The starting design was a 79-residue minibinder that lay with two helices against a ferritin-like domain-containing protein from an Acidobacteriota bacterium.

Target sequence: MAIKTLQEKFTHGLGDIYDAEHRFLEAQQKMLPSATAETVITALETHITETEEQIENLKQVFELLGLSAKRVSCDGAAGIVSEGNKLLKETSDVPTLADLAIVGGCSKVEHYEIASYRGLISAAETMGQADVVKLLTKNLQQEEKTAQTLEQSMPMLLKQAAQSATATA

Starting binder sequence: SNERAYFVDKTQNKIAVDEEDVETHAEIIAVFNEKIAKLEAEGDNHKKLIARAKRHVEVFYGRHARKKQAIAENKALLQ

A model of the two together, with the target as the first chain:
């Protein structure tokens, strides 16, 4: 079935990010037991809570629009999760590398979501949906903050991984 | 009516999502309990990690219980 209006494209995009958030929430929860570094565990704990809030904000967006909250299968999110799970399995014997796999996967998730939310916000602004813009902006701001936190933690984790490899060699 | 059909559809979707969450929470709890058992077998060097993992088990038990209650409440609304 063809999408023929901006409203239809926007509604499809809402279902897509709603599906993505559910996939990312599940993936983060499943990665949590594999995290070892305090900073990685804390980042996952915080982001799991924020993702739950983001899902609730999306439900409110659907309600404001008089729509049923329905997931539209997000192939992009499925691919990011699949890649993350594969790398985590391959690094599972080395805690420092598993932590890097987790943070790297989470960083991809955040940037995917930032791009998606910016597009949705621009569309909502164009359609004059001020209350929708407000809710989506809350989600975007959380994703931007998380992306920054993950990026700031990466140099320390990389140094720890490099030191571990040197010690065992 | 159309309003009843919308309500039933919305409520059934919420039940389905919550049922998936219940299964996911149970899987996570099992993995954490496995991690705890391994750390306990390795001796006393893991007290802080074990305590944190046990706290996560409690958090996920709480989430699991709340989702099961939400499922029961929503199923009752459809009767």
């Amino acid at each position: 079935m063809a999408i023929k209006t901006l409203q239809e494209k926007f509604t499809h995009g809402l279902g897509d990010i709603y599906d993505a958030e559910h996939r990312f929430l599940e993936a983060q929860q499943k990665m949590l037991p594999s995290a070892t570094a305090e900073t990685v565990i804390t980042a996952l704990e915080t982001h799991i809570t924020e993702t739950e809030e983001q899902i609730e904000n999306l439900k409110q967006v659907f309600e404001l629009l008089g729509l049923s909250a329905k997931r539209v299968s997000c192939d992009g999110a499925a691919g990011i999760v699949s890649e993350g799970n594969k790398l985590l399995k391959e690094t599972s014997d080395v805690p420092t590398l598993a932590d890097l796999a987790i943070v790297g996967g989470c960083s991809k998730v955040e940037h995917y979501e930032i791009a998606s939310y910016r597009g949705l916000i621009s569309a909502a602004e164009t359609m004059g949906q001020a209350d929708v813009v407000k809710l989506l902006t809350k989600n975007l701001q959380q994703e931007e903050k998380t992306a920054q936190t993950l990026e700031q933690s990466m140099p320390m984790l990389l140094k720890q991984a490099a030191q571990s490899a040197t010690a065992t060699a | 009516s159309n309003e009843r059909a919308y309500f039933v559809d919305k409520t059934q979707n919420k039940i389905a999502v919550d049922e998936e969450d219940v299964e996911t929470h149970a899987e996570i709890i099992a993995v954490f309990n496995e991690k705890i058992a391994k750390l306990e077998a390795e001796g006393d060097n893991h007290k802080k990690l074990i305590a944190r993992a046990k706290r996560h088990v409690e958090v996920f038990y709480g989430r699991h219980a709340r989702k099961k209650q939400a499922i029961a409440e929503n199923k009752a609304l459809l009767q």

All structures and changes in binding described here were computed, and none was measured experimentally.

Helix 1 of the binder began beside a target loop, with Tyr6 against target Ser68 and Asp9 paired with target Lys70. Further along, its Thr24, Glu27, Ile28, Val31, Phe32 and Lys35 followed the target from Gln29 to Ala35. Helix 2 placed His56 and Phe60 against target Leu32, flanked by two arginines: Arg52 formed salt bridges with target Glu38 and Glu45, and Arg63 with target Glu52. Each round of substitutions was made on the best design so far, called the parent.

## Round 1: N13D, R52K and R63K

Together, N13D, R52K and R63K were predicted to impair binding. In the parent, Asn13 only grazed target Ser68 and Lys70, while the two arginines tied helix 2 to the target's glutamates. The variant could not be placed reliably on the target, so its contacts offered no explanation, and no single substitution could be blamed. The starting design remained the parent.

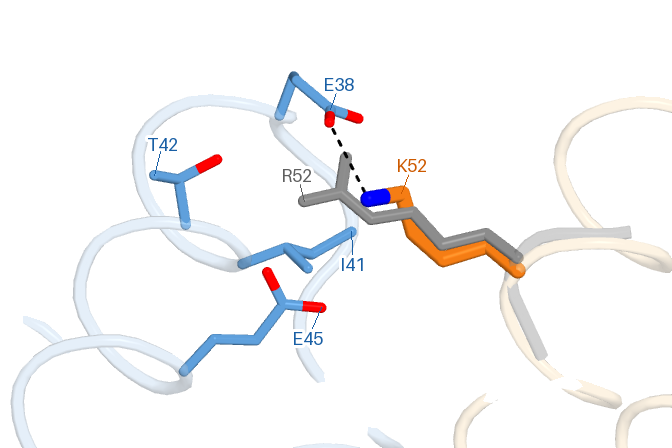
R52K is shown with the old side chain in gray, the new one in orange, and target Glu38, Ile41, Thr42 and Glu45 in blue. The close-ups each come from a single predicted structure, whose polar contacts are dashed; some don't hold up in repeat predictions, and the text doesn't count them.

## Round 2: I28V

With I28V, computed binding went up sharply. Valine, shorter by one carbon, rested on target Gln29 and Lys30 as isoleucine had. Elsewhere on helix 1, Asp9 and Asn13 gained hydrogen bonds to target Ser68, and Val17 met target His22, although binder His56 lost its packing against target Glu45. The smaller side chain may have let the whole helix settle more comfortably. This variant became the parent.

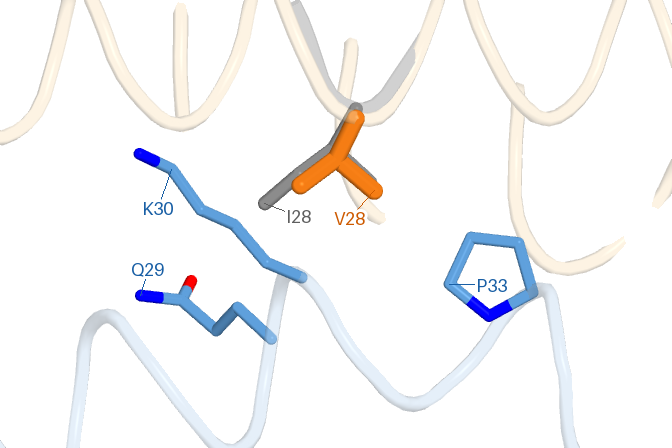
I28V is shown beside target Gln29, Lys30 and Pro33.

## Round 3: Y6R

Y6R was predicted to be neutral. Near the start of helix 1, the tyrosine had leaned on target Ser68, whereas arginine found no lasting partner. Binder Asn13 also lost its hydrogen bond to that serine. Both contacts therefore seemed to contribute little, and the parent was kept.

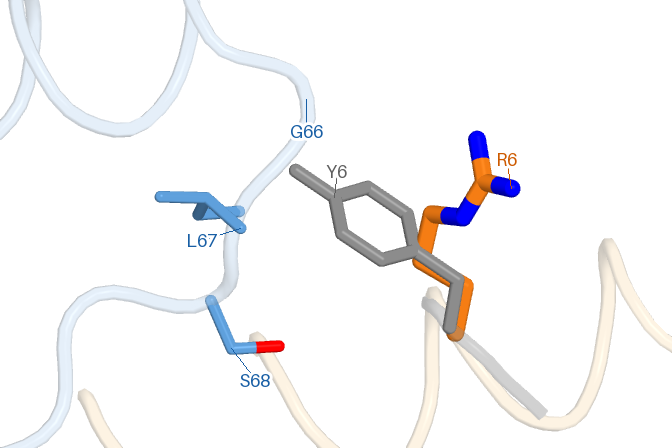
Y6R is shown with target Gly66, Leu67 and Ser68.

## Round 4: N13L

Computed binding was essentially unchanged by N13L. Leucine's side chain could not replace the asparagine's hydrogen bond to target Ser68, and it only brushed that residue and Ala69. Binder Tyr6 lost its packing on the serine and Asp9 its hydrogen bond, while binder Lys67 came near the like-charged target Lys59. The exact arrangement along this loop apparently mattered little. The substitution was not carried forward.

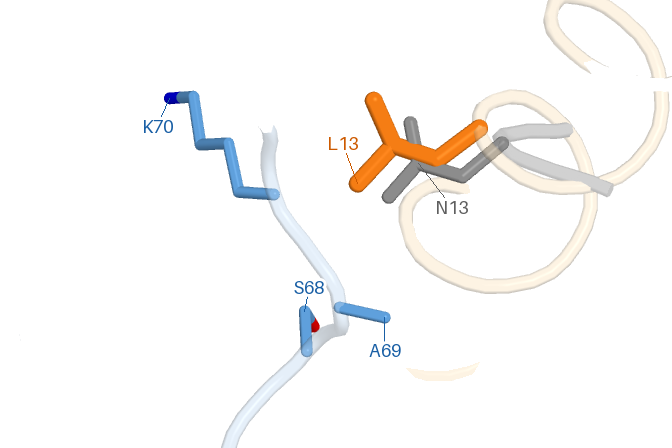
N13L is shown next to target Ser68, Ala69 and Lys70.

## Round 5: K14Q

The K14Q variant was predicted to bind more tightly. Lys14, on helix 1, had made no consistent contact, but glutamine formed a hydrogen bond with target Lys59. A neutral amide can accept a bond from a lysine that another lysine would repel, which plausibly explained the gain despite the loss of the bond between binder Asn13 and target Ser68. Gln14 was retained in the new parent.

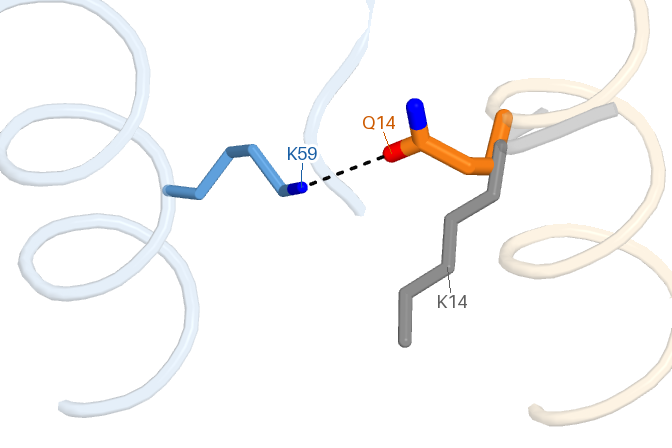
K14Q is shown with target Lys59.

## Round 6: R63K

On its own, R63K was predicted to be beneficial. Both arginine and lysine made a salt bridge from helix 2 to target Glu52, so the contacts did not explain the difference, although lysine's smaller charged group may have fitted more easily. The result suggested that the loss in round 1 came from the other substitutions or from the combination. Lys63 was carried forward.

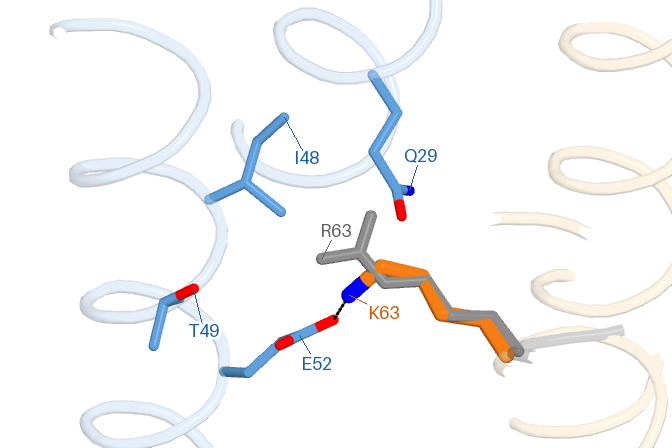
R63K is shown among target Gln29, Ile48, Thr49 and Glu52.

## Round 7: Y6R, D9E and T24V

The combination of Y6R, D9E and T24V was predicted to be harmless, with no gain. Binder position 6 exchanged packing on target Leu67 and Ser68 for a backbone hydrogen bond with Ser68. Glu9 lay against that serine, lacking the aspartate's hydrogen bond to it and salt bridge to target Lys70. Val24, nearly the same shape as threonine, kept the contacts with target Glu26, Gln29 and Lys30. Opposing effects could have cancelled, and the parent stayed as it was.

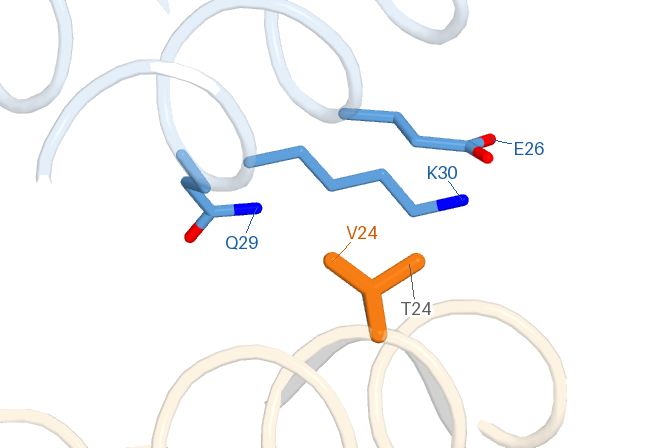
T24V is shown against target Glu26, Gln29 and Lys30.

## Round 8: R52A

Computed binding went down with R52A. The arginine had reached from helix 2 to target Glu38 and Glu45 while lying against target Ile41, and alanine maintained none of these contacts. This acidic patch appeared to reward a long, positively charged side chain, though removing charge and bulk together left their shares unresolved. Arg52 was kept.

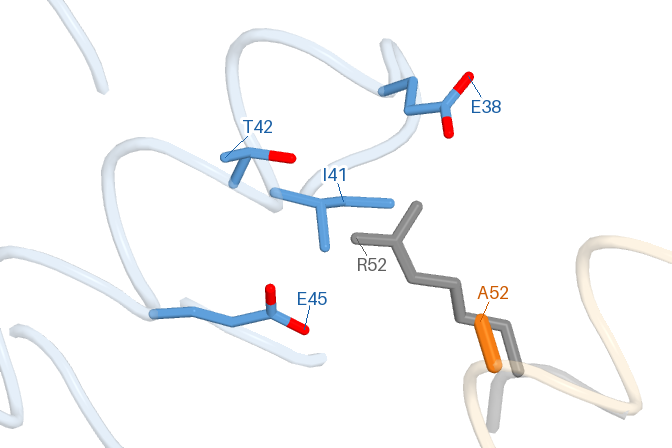
R52A is shown facing target Glu38, Ile41, Thr42 and Glu45.

## Round 9: T24L

T24L was predicted to be deleterious. Leucine still touched target Glu26 and Lys30 but lost the threonine's contact with Gln29. Binder Val17 also parted from target His22, and Val28 from target Lys30. New contacts from binder Lys35 to target Pro33 and from Arg52 to target Thr42 did not compensate. Since valine had preserved the local packing, the longer leucine probably disturbed the seating of helix 1. Thr24 stayed.

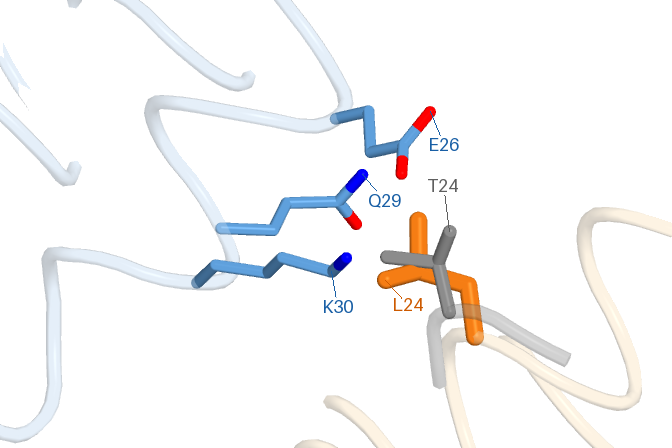
T24L is shown beside target Glu26, Gln29 and Lys30.

## Round 10: E20L

E20L left computed binding about where it was. The glutamate, midway along helix 1, had formed a salt bridge with target Arg71, which leucine scarcely reached. Binder Arg52 meanwhile gained a hydrogen bond to target Thr42. The bridge may have been worth little, as is common for ion pairs that compete with water. The parent was unchanged.

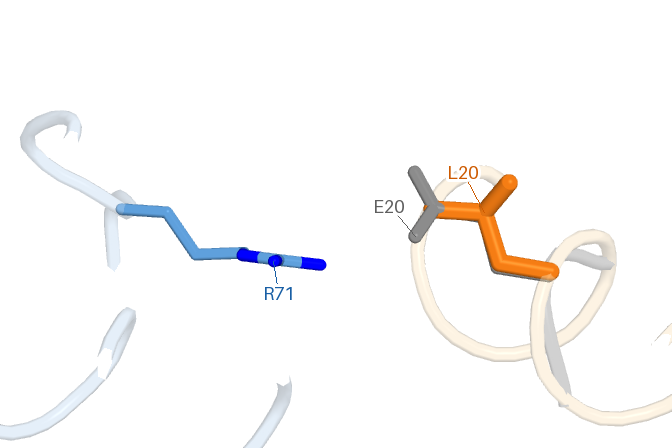
E20L is shown with target Arg71.

## Round 11: F32W

The F32W variant was predicted to bind much more weakly. Tryptophan sat against target Leu32 and Pro33, just as the binder's phenylalanine had, so the contacts alone did not account for the drop. A reasonable inference was that the larger indole fitted poorly where helix 1 crossed this small hydrophobic patch. The substitution was discarded.

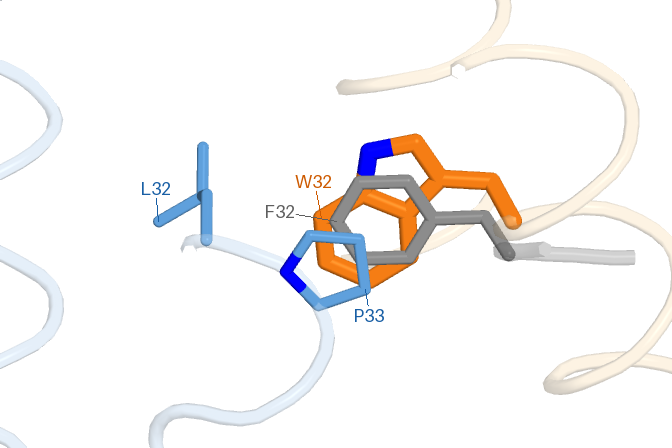
F32W is shown against target Leu32 and Pro33.

## Round 12: D9T, R52K and F60M

Combining D9T, R52K and F60M was predicted to be strongly harmful. Thr9 lost the aspartate's hydrogen bond to target Ser68 and its salt bridge to Lys70. Lys52 held on to target Glu38 and Ile41 but no longer paired with Glu45. Met60 only skimmed target Gln29, where the aromatic ring had covered both Gln29 and Leu32. With contacts thinned at all three sites, the loss could not be apportioned, and none of these changes was kept.

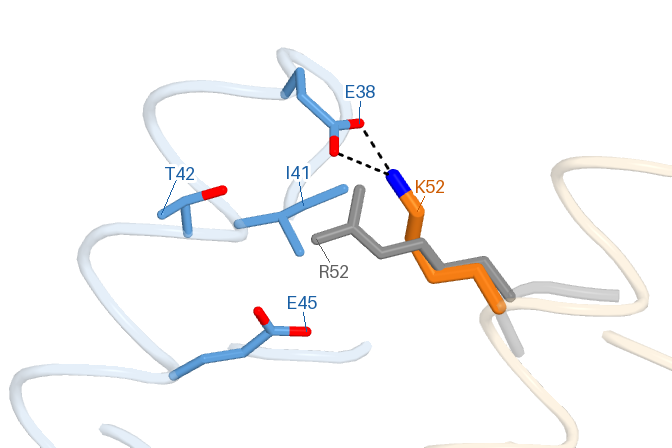
R52K is shown near target Glu38, Ile41, Thr42 and Glu45.

## Round 13: H56T

H56T was predicted to impair binding. On helix 2, the histidine had both hydrogen-bonded to target Glu45 and rested on target Leu32. Threonine preserved the bond but lost the packing, suggesting that the ring was useful for its surface as well as its polarity. The parent kept His56.

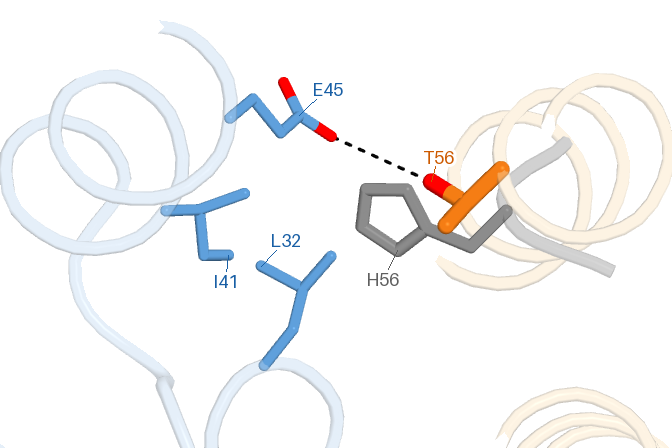
H56T is shown with target Leu32, Ile41 and Glu45.

## Round 14: V31A, F32L and Y61K

Made together, V31A, F32L and Y61K were predicted to improve binding. The binder's Ala31 and Leu32 both stayed against target Pro33, although position 32 gave up its contact with the target's own Leu32. Position 61, on helix 2, had no persistent target contact before or after. Binder Lys35 gained packing on target Pro33, and Arg52 a hydrogen bond to target Thr42.

Less bulk around the proline may have allowed a better fit, consistent with the tryptophan result, but no substitution was tested alone. All three passed into the new parent.

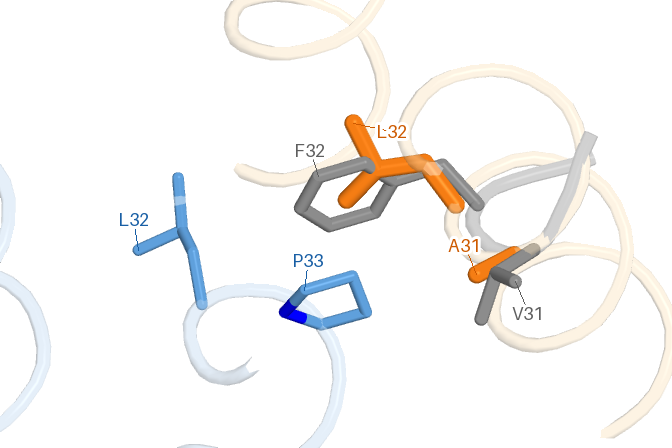
F32L and V31A are shown beside target Leu32 and Pro33.

## Round 15: E20K

The charge reversal E20K was predicted to be neutral. In place of the glutamate's salt bridge to target Arg71, lysine formed one with target Glu26, while also approaching the positive target Lys30. Binder Tyr6 picked up a contact with target Ser68. With target charges of both signs within reach of position 20, gains and losses probably balanced. Glu20 was retained.

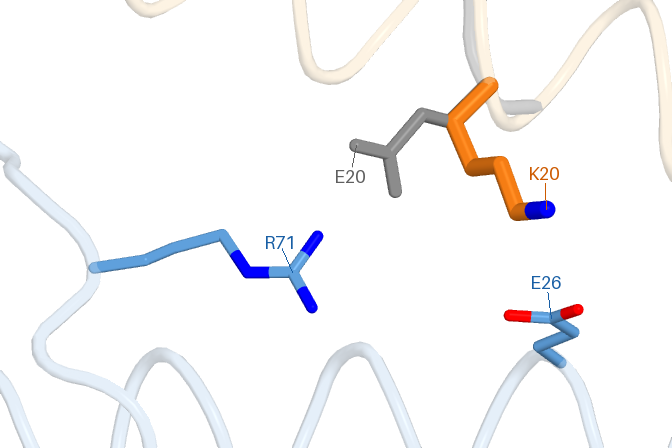
E20K is shown with target Glu26 and Arg71.

## Round 16: T24I, E27S and H56T

With T24I, E27S and H56T, computed binding went down. Ile24 touched target Glu26 and Gln29 but no longer Lys30, and the short, uncharged Ser27 could not replace the glutamate's salt bridge to that lysine. Thr56 this time kept both the packing on target Leu32 and the bond to Glu45. The looser hold on target Lys30 may have contributed, but H56T had already been unfavorable alone, so the cause remained open. The parent stood.

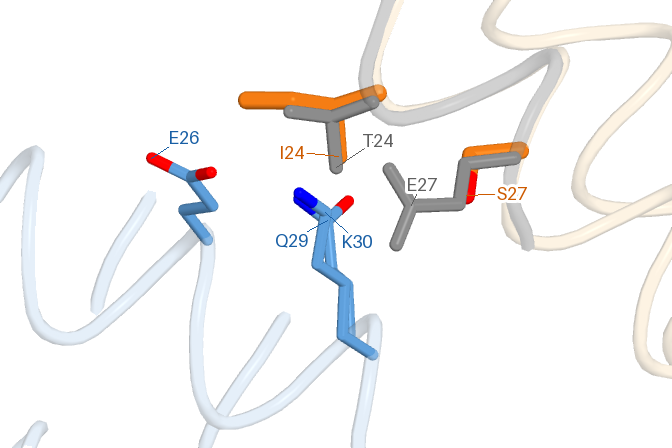
T24I and E27S are shown alongside target Glu26, Gln29 and Lys30.

## Round 17: K10H, V17T and K35W

The variant carrying K10H, V17T and K35W was predicted to bind far more weakly. Binder position 10 made only glancing contacts either way, and Thr17 met target His22 as valine had. Trp35 stayed against target Pro33 but lost the lysine's hydrogen bonds to the backbone of Pro33 and Ala35. Binder Asn13 also lost a bond to the backbone of target Ala69, while His56 gained packing on target Glu45.

Lysine's flexible chain and amino group are well suited to exposed backbone carbonyls, making K35W a plausible cause, though it was not isolated. The variant was set aside.

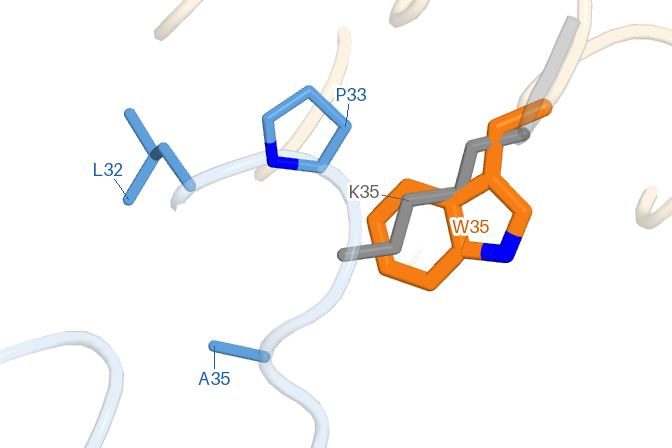
K35W is shown next to target Leu32, Pro33 and Ala35.

## The final design

The best design was the one from round 14, carrying K14Q, I28V, V31A, F32L, Y61K and R63K. It was predicted to bind far more tightly than the start, with a confidently modelled interface.

Final binder sequence: SNERAYFVDKTQNQIAVDEEDVETHAEVIAALNEKIAKLEAEGDNHKKLIARAKRHVEVFKGKHARKKQAIAENKALLQ

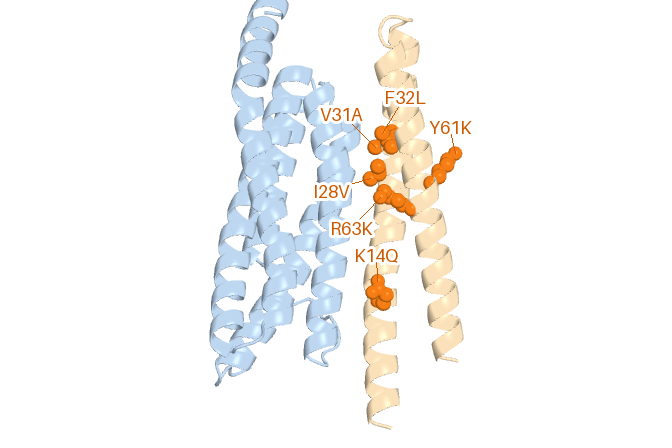
The final complex is shown with the target in pale blue, the binder in pale orange, and the side chains that differ from the start as orange spheres.

## What this target wanted from a binder

The predictions favored compact side chains where helix 1 crossed the target from Glu26 to Pro33. Valine at binder position 28 was the clearest case, accompanied by threonine at 24 and, as part of a combined change, alanine at 31 and leucine at 32. On either side of this patch they favored polar partners: glutamine at 14 for target Lys59 and, less certainly, lysine at 35 for the target backbone. Binder Glu27 paired with target Lys30, but its value was never tested separately.

On helix 2, the preferred residues were arginine at 52 and lysine at 63, facing the target's glutamates. Between them, histidine at 56 and probably phenylalanine at 60 supplied useful rings against target Leu32. Binder positions 6, 13 and 20 tolerated the single substitutions tried. The predictions argued against leucine at 24, against shortening the side chains at 52 or 56, and most strongly, among single changes, against the bulk of tryptophan at 32.